The target is methionyl-tRNA formyltransferase from Dermabacter: MRILFAGTPDVAATCLSALADSSHEVVGVLTQPDARGKRGKSLVPSPVAVLAQELGIPSFKPADARSAETREWIRESGAEVAAVVAYGQILERPVLESLPGGFFNLHFSLLPALRGAAPVQRAIEQGLQETGLSVFKLDEGLDTGALARQEPHSIAPLATAGELLEDMAEHGARVLVEVMDELGRGTLTLTPQEEEGASYARKLRADEARIYPARPAREVAAHIRAFAPNPGAFTSVRGSRLKVLGVGNTEAPEGMSLAPGEFGVTKKHVFLGTATEPLELTLVGPAGKKHMAAADWARGVRLETGERMEEESAS

The starting design is a helical minibinder of 68 residues: MSEKELSERYLVDFLAMNFGDDWKELIKAIKEDPDEFKKKFDEAFKEELGDDYELFEELFNKFVETQK

Modelled complex:
């Protein structure tokens, strides 16, 4: 099939690559305008834009995808159908109707659960052991369209949201190719979504990222994993912000007793006291420094067992 | 779908994306007193939403306009 691809981040580029390597032809790419990177000085094209250029695929970067210019560009592309992965702009009915096959979105949940912006992160935060992928035909609602395909995807116990997103992008890329194959053969069937069980995975907010250690270790770990690597769960130590970006499953030594928020240090490991057992921290991001192993950080700043993170009053 | 229904759909979806299942209470508050809601919302979230605030303001204004 001739496919229009819409997407922006690295996980979308994974899907674009798979579609371009398939029997289908990607005839055009919609992506977000160039934006400032983490360093903040120059405009950086999206991962999807970079890949489209490398593959020689025409791209369009509208500031607002609802524009008549966007509809005209789509019609002139010669696409029959669109595949959408994490595009990040509203596609209104006139755009959704601009292609005869419609627009198919890959979403990283088992819809109708976890509609919205952060399905992977909220699945980890909830302590789920399994999530999944849904491919659905876009309608005017937020992740409400008829289902083409759903597949489960296991959540590894220590996986961060970033790691899980990468794995699910690889899985979802294969599923997208299969859905496009079925559509091209005329064998694809659509099933309306049930509204029972609908929930929303709201966007992560920077103020949510703070670590609150007076909770079970499992819940503190899920929070850290859900916010890793972006925006990064954080605390403050000796007046400086510290991001916590990974957790481990090493048991603390016998005799190490930590109150919630106290650090424990050995030669090889760093632990955080919780409401239950100590939690191993594996990867941290000190203010103004590169990410590093938690044990290397603790050694460099001479962190001592019993030292506490700074508390913030609830109010 | 009417213009009124579409404007509400788009605003609801923005609220659900940013505030999750609280969207129902937020829409109710907008319908009761849109001016008071916007004043409080702007104080709490305008700076935090950054560029997304421009989209919120567009969708909010369209919703209020279509409810008259």
């Amino acid at each position: 099939m001739r496919i229009l691809f819409a997407g922006t981040p690295d996980v979308a580029a994974t899907c674009l690559s798979a579609l371009a390597d398939s029997s289908h032809e990607v005839v055009g790419v919609l992506t977000q305008p160039d934006a400032r990177g983490k360093r903040g000085k120059s405009l950086v094209p999206s991962p999807v834009a970079v890949l489209a250029q490398e593959l020689g695929i025409p791209s369009f970067k509208p500031a607002d995808a609802r524009s008549a210019e966007t509809r005209e560009w789509i019609r002139e592309s010669g696409a029959e159908v669109a595949a959408v992965v994490a595009y990040g702009q509203i596609l209104e009915r006139p755009v959704l109707e601009s292609l005869p096959g419609g627009f198919f979105n890959l979403h990283f949940s088992l819809l109708p659960a976890l509609r919205g912006a952060a399905p992977v992160q909220r699945a980890i935060e909830q302590g789920l052991q399994e999530t999944g992928l849904s491919v659905f035909k876009l309608d005017e609602g937020l992740d409400t369209g008829a289902l083409a395909r759903q597949e489960p995807h296991s959540i590894a116990p220590l996986a961060t949201a970033g790691e899980l997103l990468e794995d699910m992008a690889e899985h979802g890329a294969r599923v997208l190719v299969e859905v496009m194959d079925e559509l091209g053969r005329g064998t694809l069937t659509l099933t309306p979504q049930e509204e029972e069980g609908a929930s929303y995975a709201r966007k992560l907010r920077a103020d949510e990222a703070r670590i609150y250690p007076a909770r079970p270790a499992r819940e503190v770990a899920a929070h850290i994993r859900a916010f890793a690597p972006n925006p990064g769960a954080f605390t403050s130590v000796r007046g400086s912000r510290l991001k916590v970006l990974g957790v481990g499953n090493t048991e603390a030594p016998e005799g190490m007793s930590l109150a919630p928020g106290e650090f424990g240090v050995t030669k090889k490991h760093v632990f955080l006291g919780t409401a239950t057992e100590p939690l191993e921290l594996t990867l941290v991001g000190p203010a103004g420094k590169k990410h590093m192993a938690a044990a290397d950080w603790a050694r460099g700043v001479r962190l001592e067992t019993g030292e506490r993170m700074e508390e913030e009053s609830a109010s | 779908m009417s213009e009124k229904e579409l404007s509400e759909r788009y605003l609801v979806d923005f609220l659900a994306m940013n505030f999750g299942d609280d969207w129902k209470e937020l829409i109710k508050a907008i319908k009761e007193d849109p001016d008071e809601f916007k004043k409080k919302f702007d104080e709490a979230f305008k700076e935090e939403l950054g560029d997304d605030y421009e989209l919120f303001e567009e969708l909010f204004n369209k919703f209020v306009e279509t409810q008259k």

The site consists mostly of target loops. The binder's first helix lies against target Glu140, Gly141 and Leu142, and also reaches Glu92, Ala117, Tyr200 and Lys203. Its second helix meets target Tyr200, its third Arg205, and its fourth Arg66, Ile90 and Lys203. All structures and outcomes here are computed predictions, so real binding may differ.

## Variant 1: D13N

In the D13N variant, predicted binding is far stronger than in the starting design. Binder Asp13, in the first helix, rests against target Gly141 and Leu142 and hydrogen bonds to the Leu142 backbone. Asn13 keeps these contacts and adds a hydrogen bond to the backbone of target Glu140. The amide probably suits this loop because it can donate a hydrogen bond and brings no negative charge near Glu140. This variant becomes the working design.

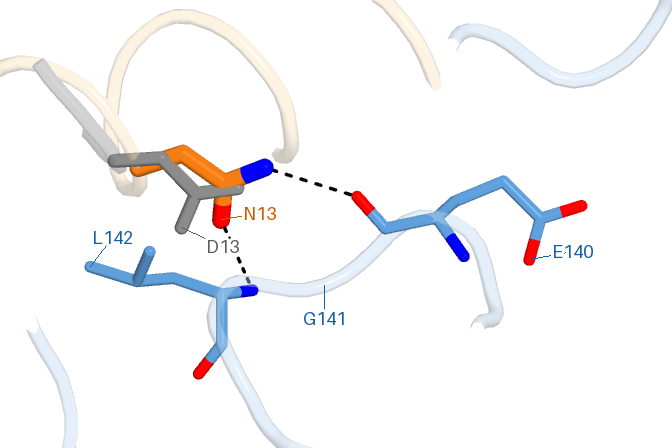
D13N beside target Glu140, Gly141 and Leu142, with the old side chain gray, the new one orange and target residues blue. Throughout, dashed lines are the polar contacts of just the one model drawn; the text counts only contacts that most of the models share.

## Variant 2: M1I, R9A, Y10K

The variant with M1I, R9A and Y10K is expected to bind far less avidly than the working design. Binder Met1, Arg9 and Tyr10 all lean on target Glu140, and none of their replacements does. Binder Leu6 loses that contact too. Lys10 gains a salt bridge to target Glu92, apparently too little to repay the lost packing, though no single substitution can be blamed.

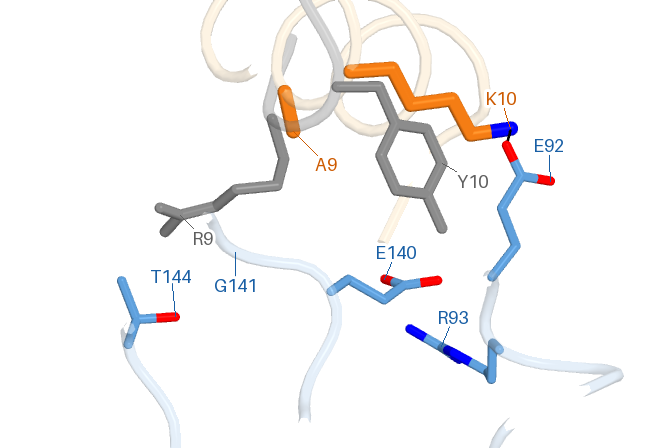
Y10K and R9A with target Glu92, Arg93, Glu140 and Gly141.

## Variant 3: Y10R, M17I, F19W

Together, Y10R, M17I and F19W give a large predicted regression from the working design. Binder Arg10 trades tyrosine's packing against target Glu92 and Glu140 for a salt bridge to Glu92, while Ile17 and Trp19 keep their predecessors' contacts. Binder Leu6 slips off target Glu140, and binder Arg9 and Asn13 off target Gly141, suggesting that the combination seats the first helix less well.

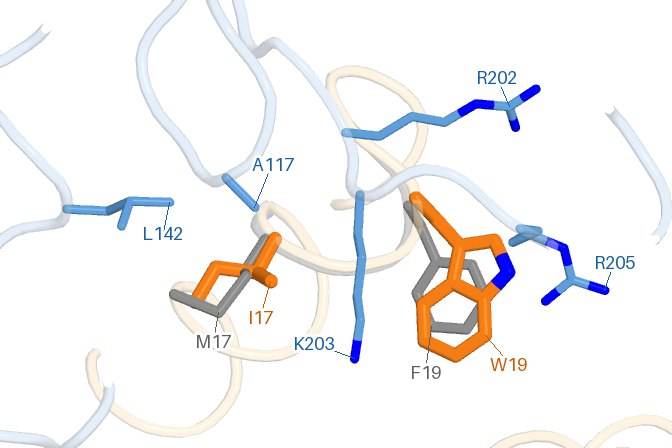
M17I and F19W with target Ala117, Leu142, Arg202, Lys203 and Arg205.

## Variant 4: D51E

The D51E substitution seems to do nothing to predicted binding. Neither aspartate nor the longer glutamate makes a lasting target contact from this fourth-helix position. The working design keeps Asp51.

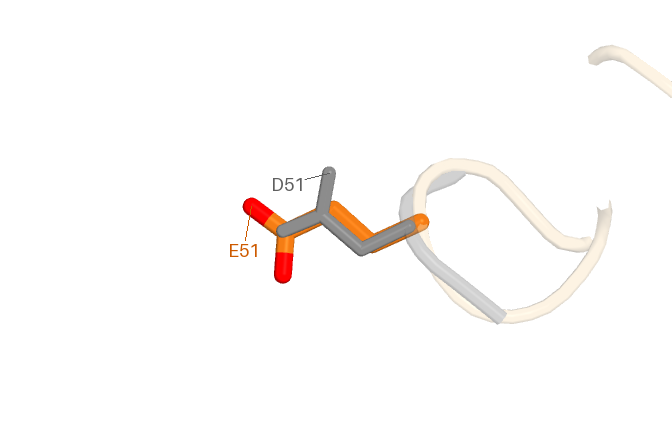
D51E, with no target residue near enough to draw.

## Variant 5: A16R

With A16R, the modelled association with the target deteriorates sharply. Binder Ala16 sits against target Tyr200, and Arg16 keeps that contact while adding a hydrogen bond to it. Further back along the first helix, however, Leu6 loses target Glu140 and Arg9 loses target Gly141. Making room for the long side chain may disturb the helix, so Ala16 stays.

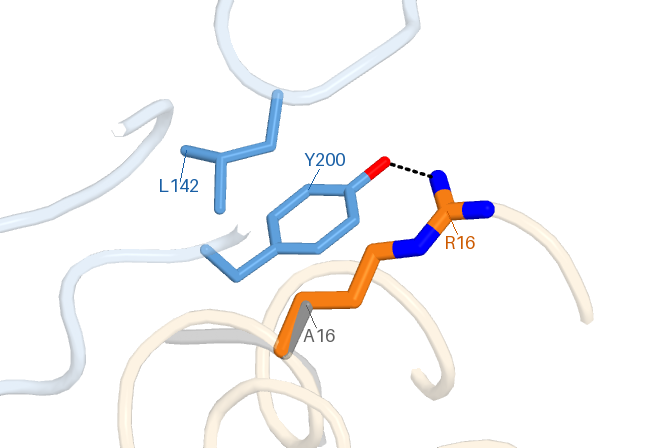
A16R with target Leu142 and Tyr200.

## Variant 6: N13P, N18D, W23I

In the variant carrying N13P, N18D and W23I, predicted binding is far weaker than in the working design. The binder cannot be placed reliably, so its new contacts are unknown. Previously, its Asn13 bonded to the target's Glu140 loop, Asn18 to target Arg205, and Trp23 lay against target Tyr200. Proline lacks asparagine's side-chain amide and tends to disrupt helices, which is one plausible cause.

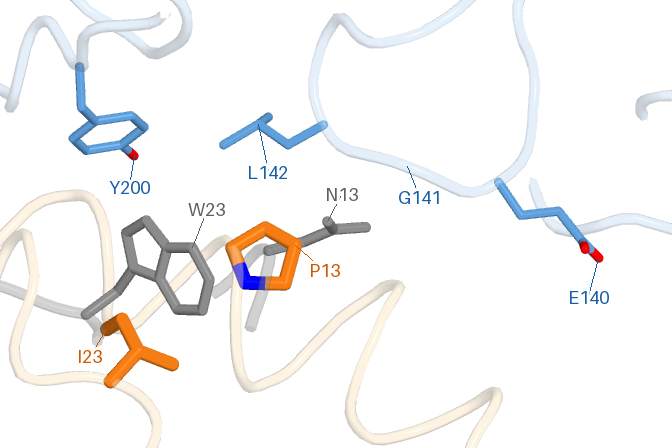
N13P and W23I with target Glu140, Gly141, Leu142 and Tyr200.

## Variant 7: Y10W, A16V, D21S

The variant with Y10W, A16V and D21S is predicted to bind much less avidly than the working design. Again, no dependable arrangement emerges. Larger side chains might crowd the places where binder Tyr10 meets target Glu92 and Glu140 and binder Ala16 meets target Tyr200. Serine might also miss the hydrogen bond from binder Asp21 to the Tyr200 backbone. These possibilities cannot be separated.

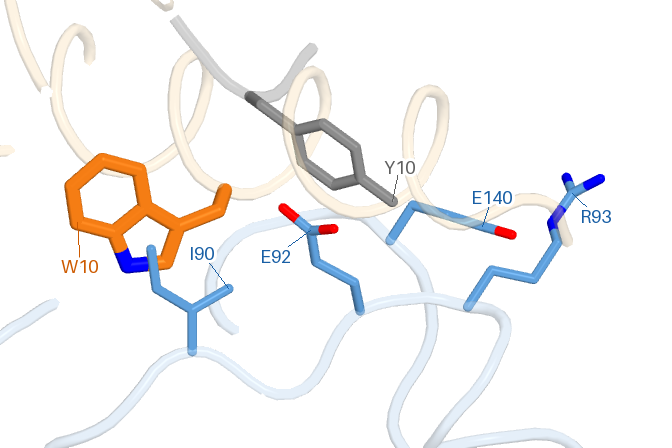
Y10W laid onto the earlier design's pose, with target Ile90, Glu92, Arg93 and Glu140.

## Variant 8: N18H, E48D, L59K

Combining N18H, E48D and L59K gives a computed improvement on the working design. Binder His18 loses asparagine's hydrogen bond to target Arg205. In the third helix, the shorter Asp48 gives up packing and a salt bridge with Arg205, but also escapes the like charge of target Asp207. In the fourth, Lys59 forms a salt bridge to target Glu92 where leucine had no stable contact, although it approaches the positive target Arg66. The overall charge balance may be better, but no substitution can take the credit alone. All three enter the working design.

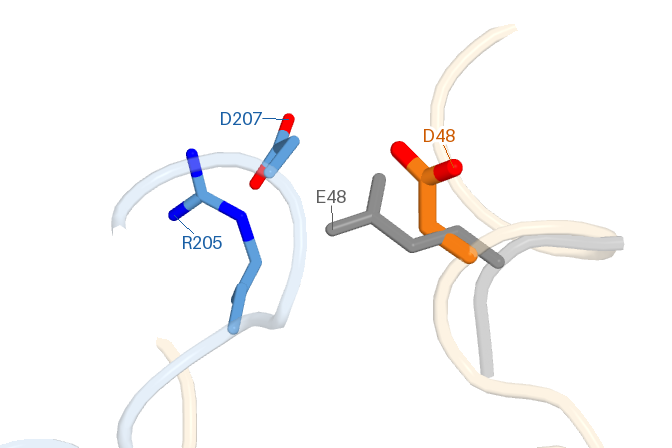
E48D with target Arg205 and Asp207.

## Variant 9: R9Q

The R9Q substitution seems to help predicted binding. Binder Gln9 lies against target Glu140 and Gly141 just as arginine does, while binder Met17 gains contact with target Ala117. The shorter, neutral side chain may let the first helix settle more favorably. Gln9 joins the working design.

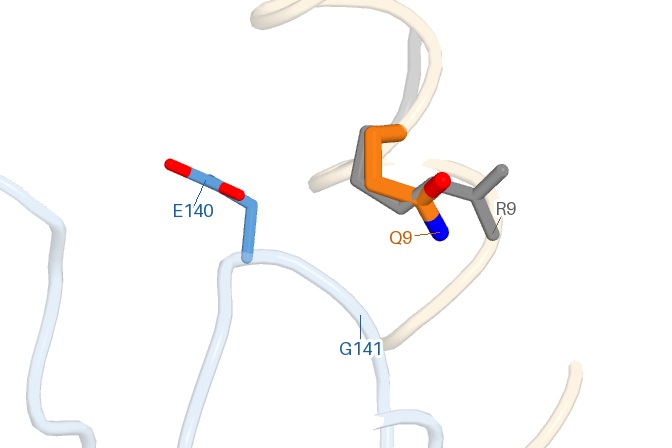
R9Q with target Glu140 and Gly141.

## Variant 10: N13Y, L55V, K59M

With N13Y, L55V and K59M, the modelled association deteriorates greatly. Binder Tyr13 reaches target Ile90 but forfeits the hydrogen bonds to the target's Glu140 and Leu142 backbone. Binder Val55 loses leucine's contact with Ile90, Met59 cannot form the salt bridge to target Glu92, and Tyr10 comes away from Glu140. Any of these losses could contribute.

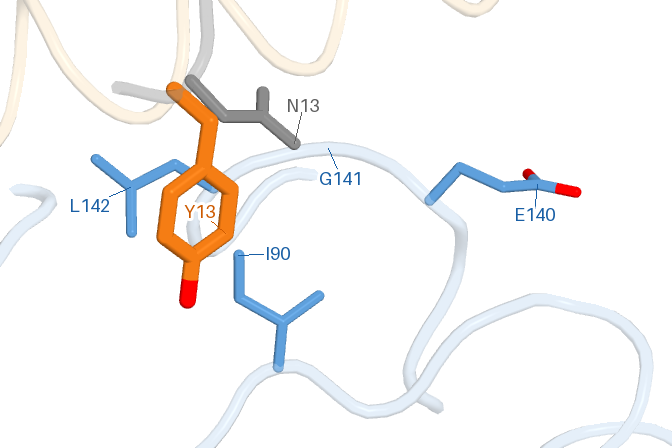
N13Y with target Ile90, Glu140, Gly141 and Leu142.

## Variant 11: D52N

In the D52N variant, the predicted hold on the target is far weaker than in the working design. Binder Asp52, in the fourth helix, forms a salt bridge with target Lys203. Asparagine, similar in size but neutral, makes no persistent contact, and the binder shifts position. The charge pair probably helps anchor it.

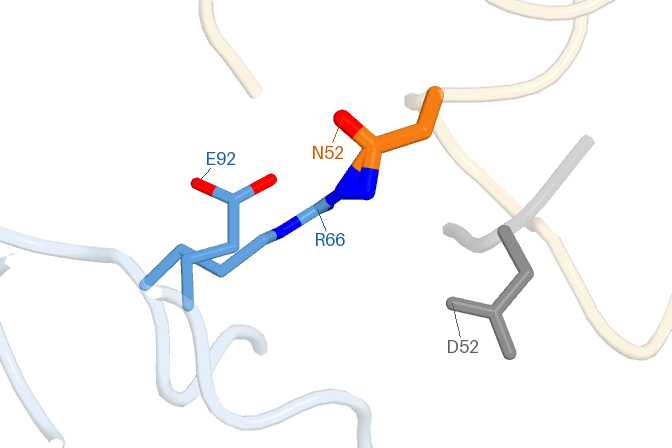
D52N with target Arg66 and Glu92, the old binder laid onto the new pose.

## Variant 12: D52E

The D52E variant is expected to bind about as well as the working design. Glutamate preserves the salt bridge to target Lys203. Read alongside D52N, this suggests that charge matters more than length here. The working design retains Asp52.

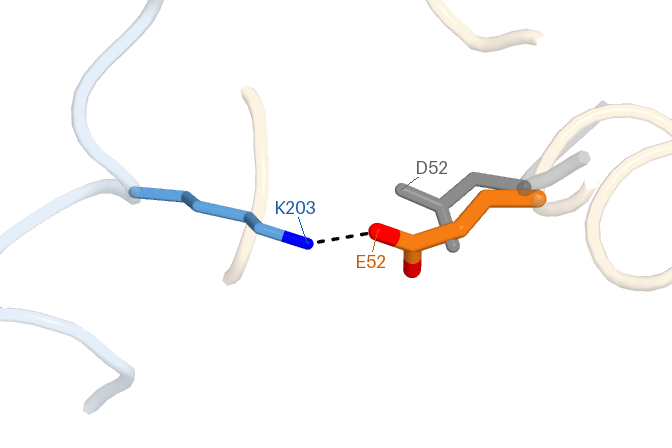
D52E with target Lys203.

## Variant 13: W23Y

W23Y brings essentially no predicted change from the working design. Tyrosine in the binder's second helix rests against target Tyr200 as tryptophan does, so either aromatic side chain appears sufficient. Trp23 stays.

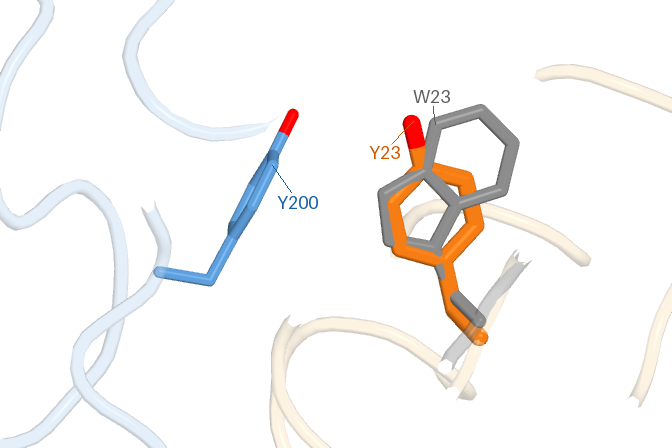
W23Y with target Tyr200.

## Variant 14: Q9R, H18Q, K59L

The combination of Q9R, H18Q and K59L seems to hurt predicted binding. Binder Arg9 and Gln18 keep the existing contacts, but Leu59 drops the salt bridge to target Glu92, and binder Tyr10 loses target Glu140. Undoing the favorable R9Q probably contributes, leaving the cost of the lost bridge uncertain.

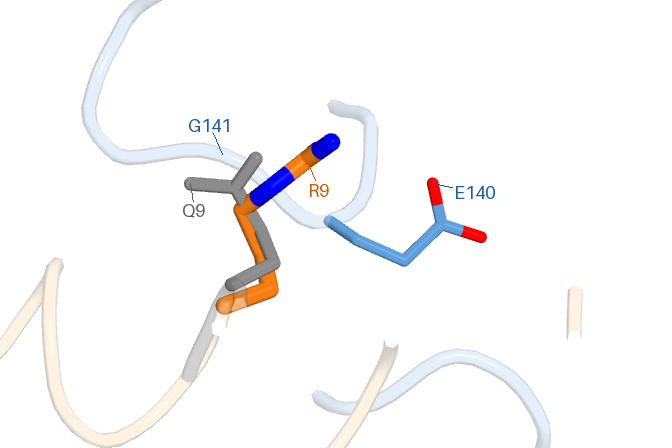
Q9R with target Glu140 and Gly141.

## Variant 15: D21N

With D21N, the modelled association seems to hold. Both side chains hydrogen bond from the binder's second helix to the backbone of target Tyr200, so this contact apparently needs no charge. The working design keeps Asp21.

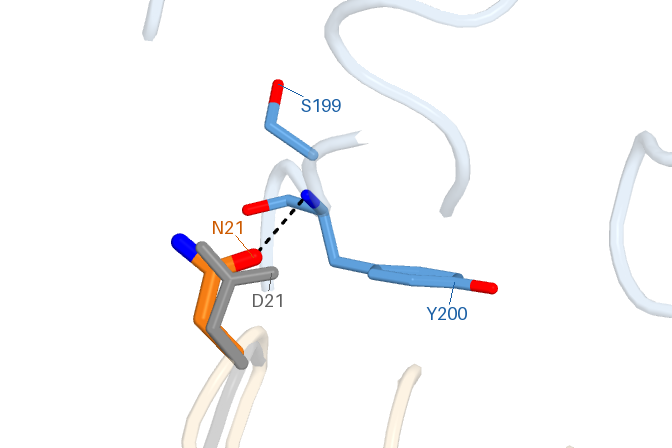
D21N with target Ser199 and Tyr200.

## Variant 16: H18A

In the H18A variant, predicted binding is weaker than in the working design. Binder His18 only grazes target Arg202 and Lys203, and alanine grazes Arg202 alone. Yet neighboring binder Met17 loses its packing against target Ala117 and Leu142, so histidine may help indirectly by positioning that neighbor. His18 stays.

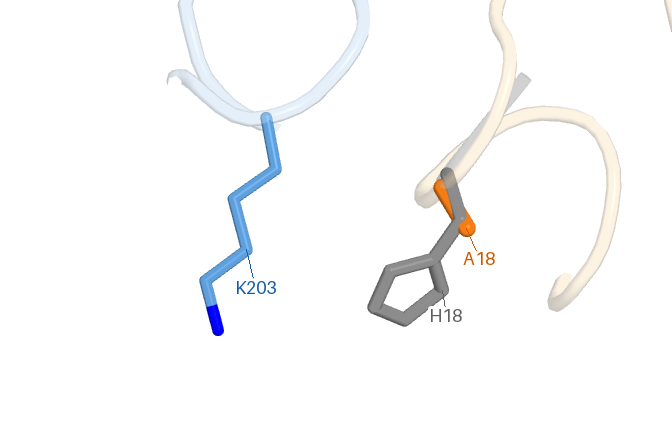
H18A with target Lys203.

## The final design

The best design overall carries R9Q, D13N, N18H, E48D and L59K, and is predicted to bind far better than the start: MSEKELSEQYLVNFLAMHFGDDWKELIKAIKEDPDEFKKKFDEAFKEDLGDDYELFEEKFNKFVETQK

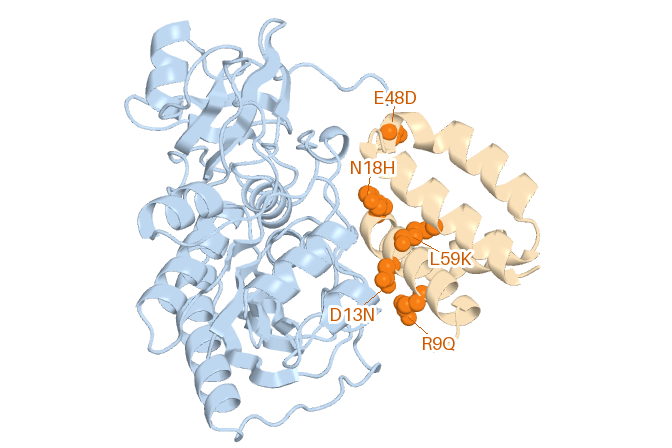
The whole final complex, with the target pale blue, the binder pale orange and side chains that differ from the start as orange spheres.

## What this target wants

The predictions favor a first helix seated closely on the target loop from Glu140 to Leu142. The clearest preference is for asparagine at binder position 13, hydrogen bonding to that loop's backbone. Binder Leu6, Gln9, Tyr10 and Met17 supply the surrounding packing, and Met17 also makes a backbone hydrogen bond with target Lys203. Glutamine is favored over arginine at position 9, and histidine over alanine at 18.

Around target Tyr200, the favored designs have a small alanine at binder position 16, aspartate or asparagine at 21, and an aromatic ring at 23. In the fourth helix, position 52 needs a negative charge facing target Lys203. Binder Leu55, Glu58 and Lys59 meet target Ile90, Arg66 and Glu92 respectively, though their individual value is untested.

The predictions argue against neutralizing position 52 or placing arginine at 16. Replacing binder Tyr10, or putting proline or tyrosine at 13, also looks risky, although that evidence comes only from combined substitutions. A new salt bridge or hydrogen bond appears to be a poor trade when the first helix loses packing in exchange.